Client: My target is a PaaI family thioesterase from Alphaproteobacteria: MKHPANERPVATLEIMKQVVKQSPFCGHIGADVTACADGFAEVKLPFDATLAQHHGFLHGGLIGFLADTAMSWAAASVAGDVLTSEFRVHLLAPGRGETFFGRGHVIKAGRRQIVTRADVIAVRDGAEKLIATGTGTIMPVNIEGQS

The starting binder is an antibody Fv: VH: EVKLEESGGGLVQPGGSMKLSCAASGFTLRYQIIDWVRQSPEKGLEWVAEIEGRFNDFAIHYAESVKGRFTVSRDDSKSSVYLQMNSLRAEDTGIYYCSGFNMQYWGQGTLVTVSA VL: QVVLTQSPGIMSASPGEKVTITCSASSSVEDVYWFQQKPGTSPKLWIYSTSNLVSGVPARFRGSGSGTSYSLTISRMEAEDAATYYCQQDASYPLTFGGGTKLEIK

Predicted complex (target, then binder):
Amino acid sequence: MKHPANERPVATLEIMKQVVKQSPFCGHIGADVTACADGFAEVKLPFDATLAQHHGFLHGGLIGFLADTAMSWAAASVAGDVLTSEFRVHLLAPGRGETFFGRGHVIKAGRRQIVTRADVIAVRDGAEKLIATGTGTIMPVNIEGQS
Amino acid sequence: EVKLEESGGGLVQPGGSMKLSCAASGFTLRYQIIDWVRQSPEKGLEWVAEIEGRFNDFAIHYAESVKGRFTVSRDDSKSSVYLQMNSLRAEDTGIYYCSGFNMQYWGQGTLVTVSA
Amino acid sequence: QVVLTQSPGIMSASPGEKVTITCSASSSVEDVYWFQQKPGTSPKLWIYSTSNLVSGVPARFRGSGSGTSYSLTISRMEAEDAATYYCQQDASYPLTFGGGTKLEIK
Repeated sequence: MKHPANERPVATLEIMKQVVKQSPFCGHIGADVTACADGFAEVKLPFDATLAQHHGFLHGGLIGFLADTAMSWAAASVAGDVLTSEFRVHLLAPGRGETFFGRGHVIKAGRRQIVTRADVIAVRDGAEKLIATGTGTIMPVNIEGQS
Repeated sequence: EVKLEESGGGLVQPGGSMKLSCAASGFTLRYQIIDWVRQSPEKGLEWVAEIEGRFNDFAIHYAESVKGRFTVSRDDSKSSVYLQMNSLRAEDTGIYYCSGFNMQYWGQGTLVTVSA
Repeated sequence: QVVLTQSPGIMSASPGEKVTITCSASSSVEDVYWFQQKPGTSPKLWIYSTSNLVSGVPARFRGSGSGTSYSLTISRMEAEDAATYYCQQDASYPLTFGGGTKLEIK
């Protein structure tokens, strides 16, 4: 991702919409960003049968994607460019729903690392259900020098 | 465009006080870490103090040489960080910079001269 | 506190000459950062996380090292590289800088 020299140093919804638009992977699976500011981010993924595992539920890897991406984008909204160091998710229910959200929150943001959490939500028949929760460590980087 | 601008430097007698300002623009200060760094011919670059952002409880750290004499504060509504310097000594003389985003952005500096 | 010792304090190099500046830490750090400063200007972040060049830094610059031993290398000196270079660590408080290396062109 490249930005003009006078761009803002942290992620915003407007910036992340452009990043998502230019991402072949997000375009392939139908993922979008719906919030990114102030240590919070939300990733939206409409269900499609091509995203299912062999029992017809959302693939567990995409549940992981929703958590990691939400945590990373939440961290980016306060720290700028970041990389995930590690994350862990606990799968609480099958990925059954018409739409899925990853909701990421910054818990602590220090000089060297950002601690985050995320919840993955399935929407089915208008009702939200928590299907996974997790935490992660996100690392600030000075990637502007690599553009 | 991220900008940091220091102000408030000048000439002061030993034992005196001075308050420096760091005005920030082009980003939301509330979430950001700001460092004060000073520079003199004798010591080169010397880290002075840091104030962290909201997600680290606005924690403040000081160099040992300034503890008890200097106080960092912030006013996010004015997008500013301040350095209150008391009991100034000749060795506090130097150019004072504020920096942000892991020292990627620096202001132009403001000169503090402590001399009888 | 972690003391960073830079060597040499001052050096000169002819155009095209290889330049190496060292930064030795009194205890292990994870990474160092390098800053370039020219007279009358603020320091500029030049190399971050030991080996990563900031955008716009010429490819002739290289950072390397680990533990207590780090270096900045210029493969072929150019006149515009004349400046003072500082290393810095942020592994522990207080944050500390090296004493600087003044690099002059012959």

How does it sit?

Consultant: I mark the binder's heavy and light chain residues HC and LC, numbered sequentially along each chain; unmarked residues are the target's. HC Asp35 and HC Glu50 form salt bridges with Arg111, and LC Asp90 pairs with Arg112. HC Phe55 lies against a patch including Val78, Val106 and Ala109, while HC Phe27 and HC Phe101 meet the loop at Pro9. All structures and outcomes here are computed, and none is confirmed by experiment.

Client: What does the first round, HC G26P + HC N102R, do?

Consultant: It is predicted to stabilize the complex. HC Asn102 hydrogen-bonds to Arg111; the longer arginine rests against Arg111 and Pro140 and reaches the Ala79 backbone. HC Pro26 gains a backbone hydrogen bond to Arg8, which glycine only grazes. Neither swap can take sole credit, and both enter the parent, the design that further swaps build on.

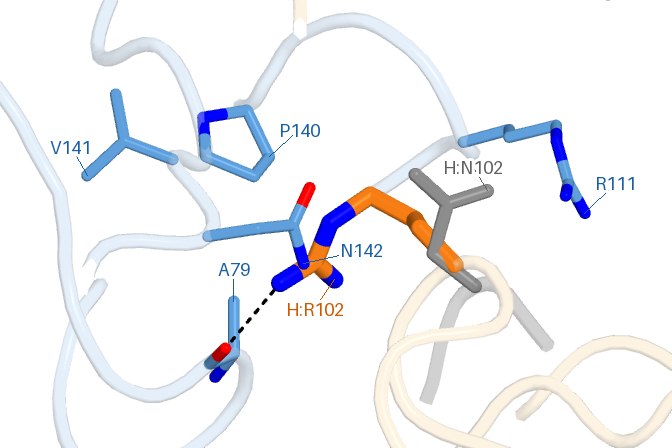
HC N102R near Ala79, Arg111 and Pro140, with the old side chain gray, the new one orange and target residues blue. Only one of the repeated predictions is pictured each time, with dashes for its possible hydrogen bonds; the text follows the consensus of the predictions, so the two can differ.

Client: And HC F55I + HC R102D?

Consultant: Predicted affinity decreases sharply. No reliable pose emerges, so I can only infer why: isoleucine may cover the phenylalanine's patch poorly, and aspartate lacks arginine's reach toward Ala79.

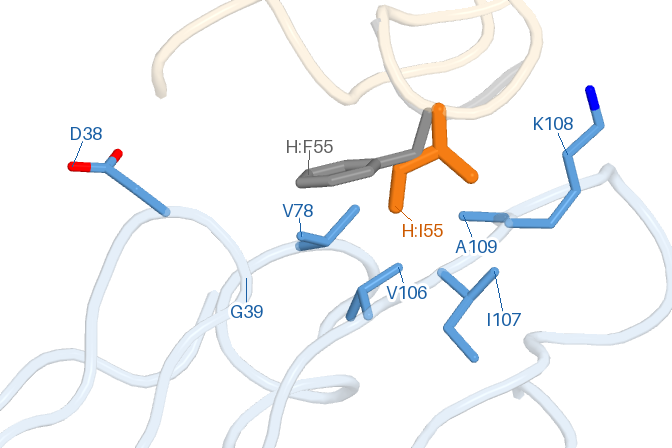
HC F55I, laid onto the parent's pose, near Val78, Val106 and Ala109.

Client: What about HC E50W + HC D57Y?

Consultant: The modelled interaction gets much weaker. Salt bridges from HC Glu50 to Arg111 and HC Asp57 to Lys108 both disappear. Tryptophan still leans on Arg111, while tyrosine finds no steady partner. Aromatic bulk seems a poor substitute for charge pairing, though the swaps' effects cannot be separated.

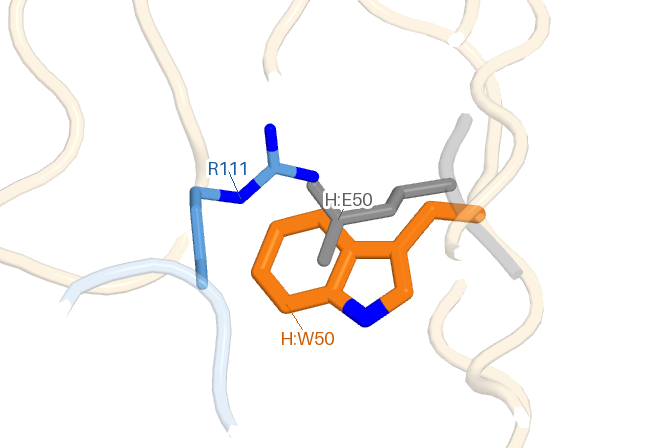
HC E50W beside Arg111.

Client: How does HC I33R + LC D90I fare?

Consultant: It is predicted to destabilize the complex severely, and its placement is uncertain. In the parent, HC Ile33 touches Arg111 and LC Asp90 pairs with Arg111 and Arg112. Adding a positive charge while removing a negative one plausibly repels this basic loop.

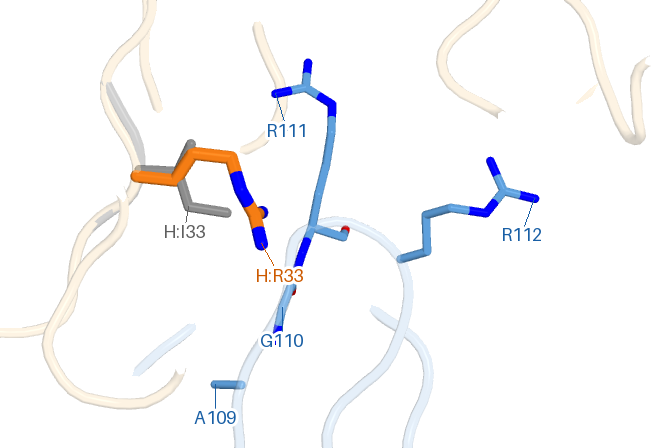
HC I33R, laid onto the parent's pose, near Arg111 and Arg112.

Client: What happens with HC E52H?

Consultant: Predicted binding is improved, and the swap joins the parent. The glutamate only skims Ala109, Gly110 and Arg111, whereas histidine settles against Arg111. With other acids already pairing with that arginine, a ring to rest on may be more useful than another charge.

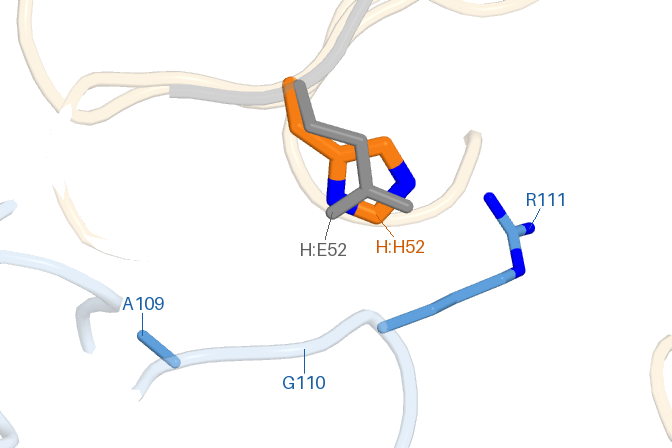
HC E52H beside Ala109, Gly110 and Arg111.

Client: And HC F27I + HC F101I on that parent?

Consultant: Predicted affinity decreases. Both isoleucines still touch Pro9, but HC Phe101's contacts with Val10 and Ala79 are gone. A broad ring probably spans this nonpolar surface better, although either swap could contribute.

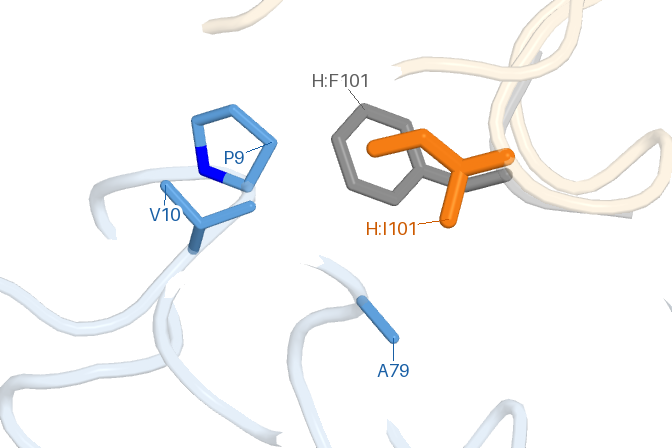
HC F101I near Pro9, Val10 and Ala79.

Client: What does HC P26I do?

Consultant: The modelled interaction gets weaker. In this parent, proline merely brushes Glu7 and Arg8, and isoleucine merely brushes Pro9, so contacts don't explain it. Proline's rigidity might help shape the binder's loop.

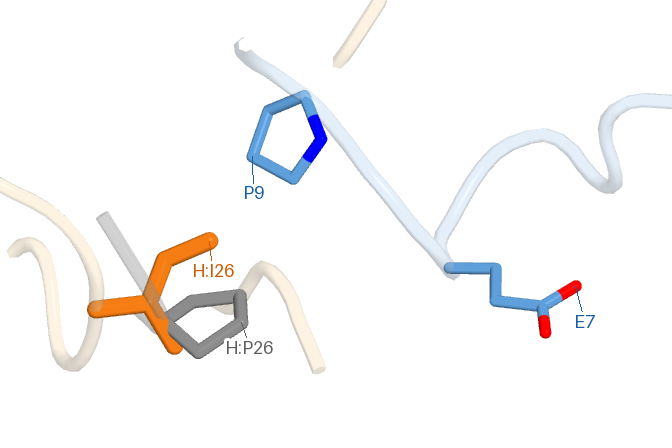
HC P26I near Glu7 and Pro9.

Client: How about HC Y31N?

Consultant: Predicted binding is essentially unchanged, so the parent keeps tyrosine. Asparagine gives up the ring's packing against Asp38 and Val78 but retains the hydrogen bond to Asp38. HC Arg54 also gains a bond to the Asp38 backbone, which may compensate.

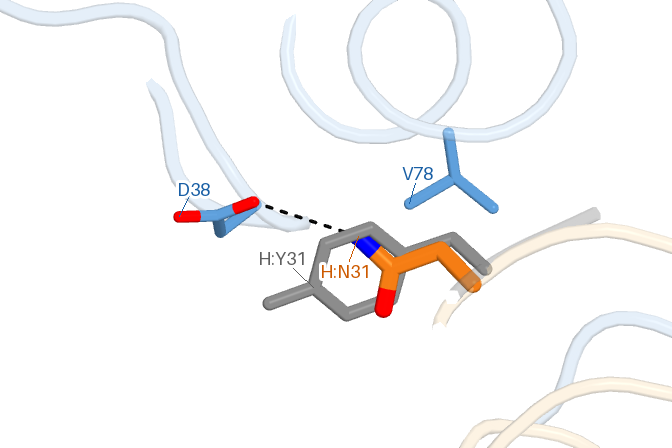
HC Y31N beside Asp38 and Val78.

Client: And the round with HC F55M?

Consultant: Predicted binding is greatly reduced. Phenylalanine contacts Asp38, Gly39, Val78, Val106 and Ala109, and its backbone hydrogen-bonds to that of Ala109. Methionine yields no dependable pose to compare. Since it is also hydrophobic, the ring's flat, rigid shape probably matters.

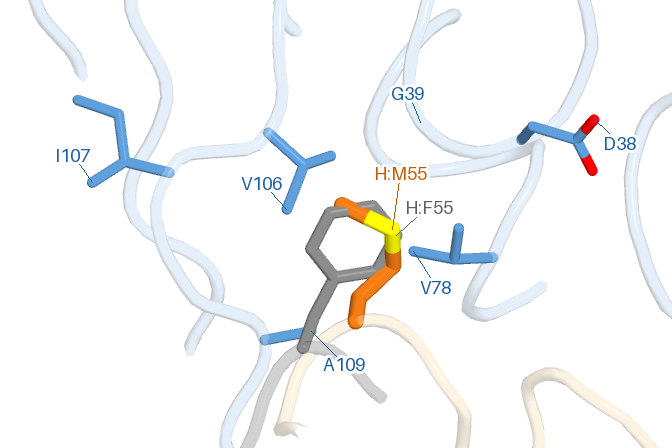
HC F55M near Asp38, Val78, Val106 and Ala109.

Client: What comes of HC R102Q?

Consultant: There is a large decrease in predicted affinity. Glutamine bonds to the Arg111 backbone but loses arginine's bond to Ala79 and its packing against Arg111 and Pro140. Nearby binder contacts with Glu144 and Gln146 also vanish. Arginine's length and hydrogen-bond donors may anchor this whole stretch.

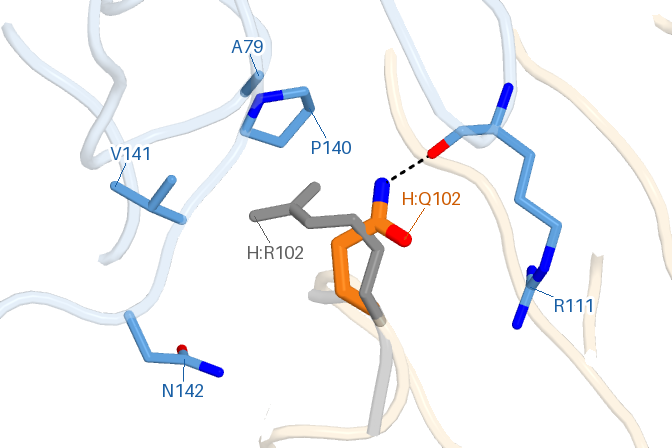
HC R102Q near Ala79, Arg111 and Pro140.

Client: What about LC A91T?

Consultant: The modelled interaction stays about the same, and so the parent stands. Both alanine and threonine hardly reach Arg112, suggesting that a small side chain here contributes little.

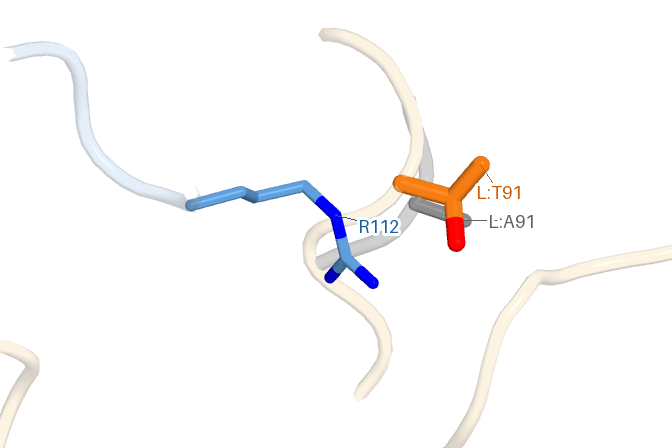
LC A91T beside Arg112.

Client: And HC F101K + LC A91D?

Consultant: Together they are predicted to destabilize the complex. LC Asp91 gains a salt bridge to Arg112. HC Lys101 keeps the Pro9 contact and the backbone hydrogen bond to Asn142, but loses Val10 and Ala79, as isoleucine does. That lost packing may outweigh the new charge pair.

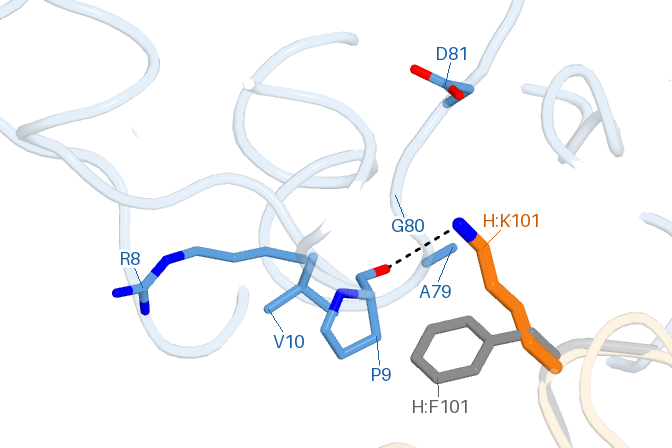
HC F101K near Pro9, Val10 and Ala79.

Client: How does HC E50D + HC F55Q turn out?

Consultant: The modelled interaction gets far weaker, with no trustworthy pose. The shorter aspartate may struggle to reach Arg111, and glutamine offers the valine patch a polar group. Losing the ring could be enough, so I cannot judge HC E50D alone.

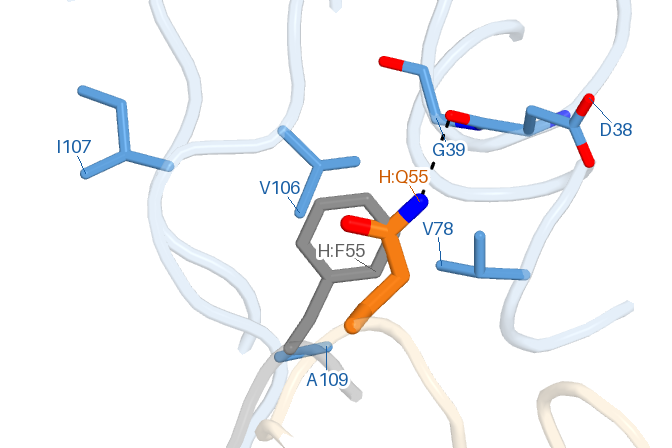
HC F55Q near Val78, Val106 and Ala109.

Client: What does LC E30Y give?

Consultant: Predicted affinity holds about level, and the swap is not kept. Tyrosine lies against Arg112 as glutamate does, but without the salt bridge, which therefore looks dispensable.

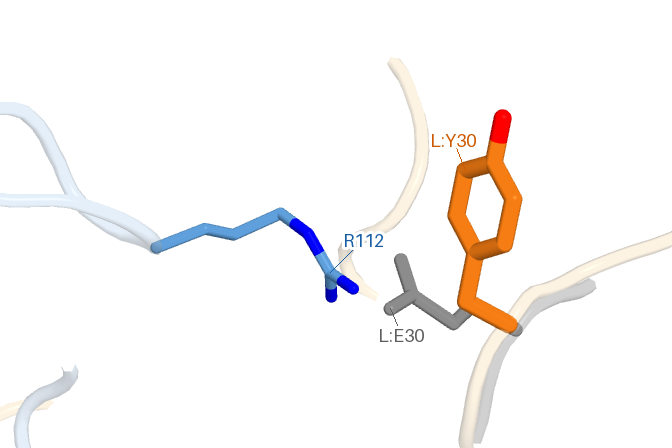
LC E30Y beside Arg112.

Client: And LC D90E?

Consultant: It leaves predicted binding roughly unchanged. Glutamate keeps the salt bridge to Arg111 and touches Arg112 without pairing with it, while HC Arg102 gains a bond to the Arg111 backbone. Either acid seems to serve; the parent retains aspartate.

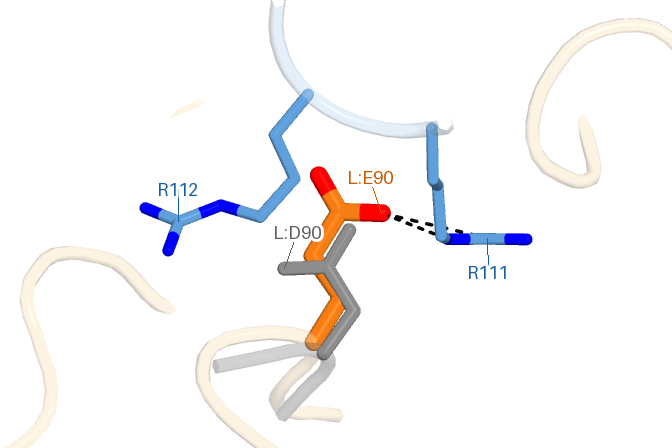
LC D90E beside Arg111 and Arg112.

Client: How about LC E30L?

Consultant: The complex is predicted to be about as stable as before, so glutamate stays. Leucine preserves the Arg112 contact without the charge, again suggesting a tolerant position.

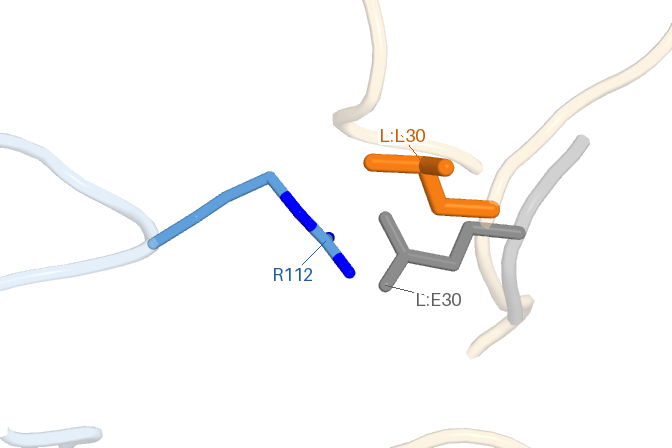
LC E30L beside Arg112.

Client: What happens with HC Y31H + HC R102N?

Consultant: Predicted binding is strongly reduced. HC His31 still bonds to Asp38 but loses Val78. HC Asn102 loses the Ala79 bond and only grazes Arg111, Pro140 and Asn142. The earlier single swaps point to the missing arginine as the likelier cause.

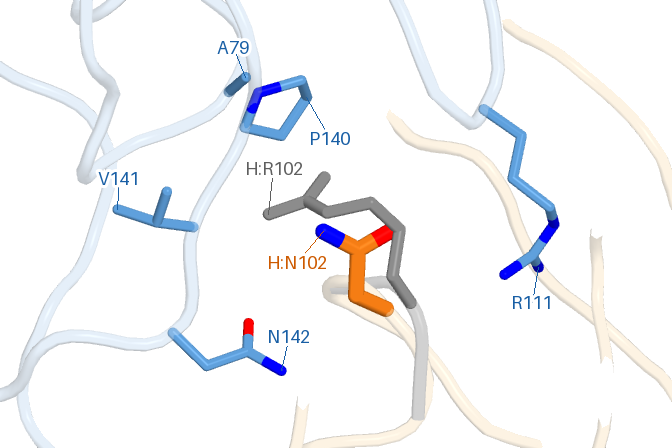
HC R102N near Ala79, Arg111, Pro140 and Asn142.

Client: Which design comes out best overall?

Consultant: The one carrying HC G26P + HC E52H + HC N102R. Its predicted binding is much improved over the start, with moderate confidence in the modelled interface. Its sequence is: VH: EVKLEESGGGLVQPGGSMKLSCAASPFTLRYQIIDWVRQSPEKGLEWVAEIHGRFNDFAIHYAESVKGRFTVSRDDSKSSVYLQMNSLRAEDTGIYYCSGFRMQYWGQGTLVTVSA VL: QVVLTQSPGIMSASPGEKVTITCSASSSVEDVYWFQQKPGTSPKLWIYSTSNLVSGVPARFRGSGSGTSYSLTISRMEAEDAATYYCQQDASYPLTFGGGTKLEIK

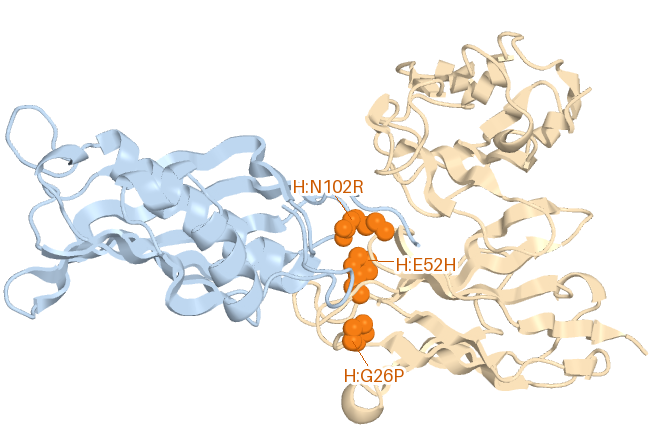
The whole final complex, with the target pale blue, the binder pale orange and side chains that differ from the start as orange spheres.

Client: So what does this target want from a binder?

Consultant: The predictions favor phenylalanine at HC 55 against the Val78 and Val106 patch, and arginine at HC 102 reaching Ala79 and Pro140. They also prefer histidine at HC 52 against Arg111 and proline at HC 26. Paired swaps suggest keeping phenylalanine at HC 101 over Pro9 and Val10, and acids at HC 50, HC 57 and LC 90 facing Lys108, Arg111 and Arg112. HC 31, LC 30 and LC 91 tolerate the single swaps tried. The predictions argue against replacing those phenylalanine rings, shortening HC Arg102, or making the surface around Arg111 more positive at the cost of its salt bridges.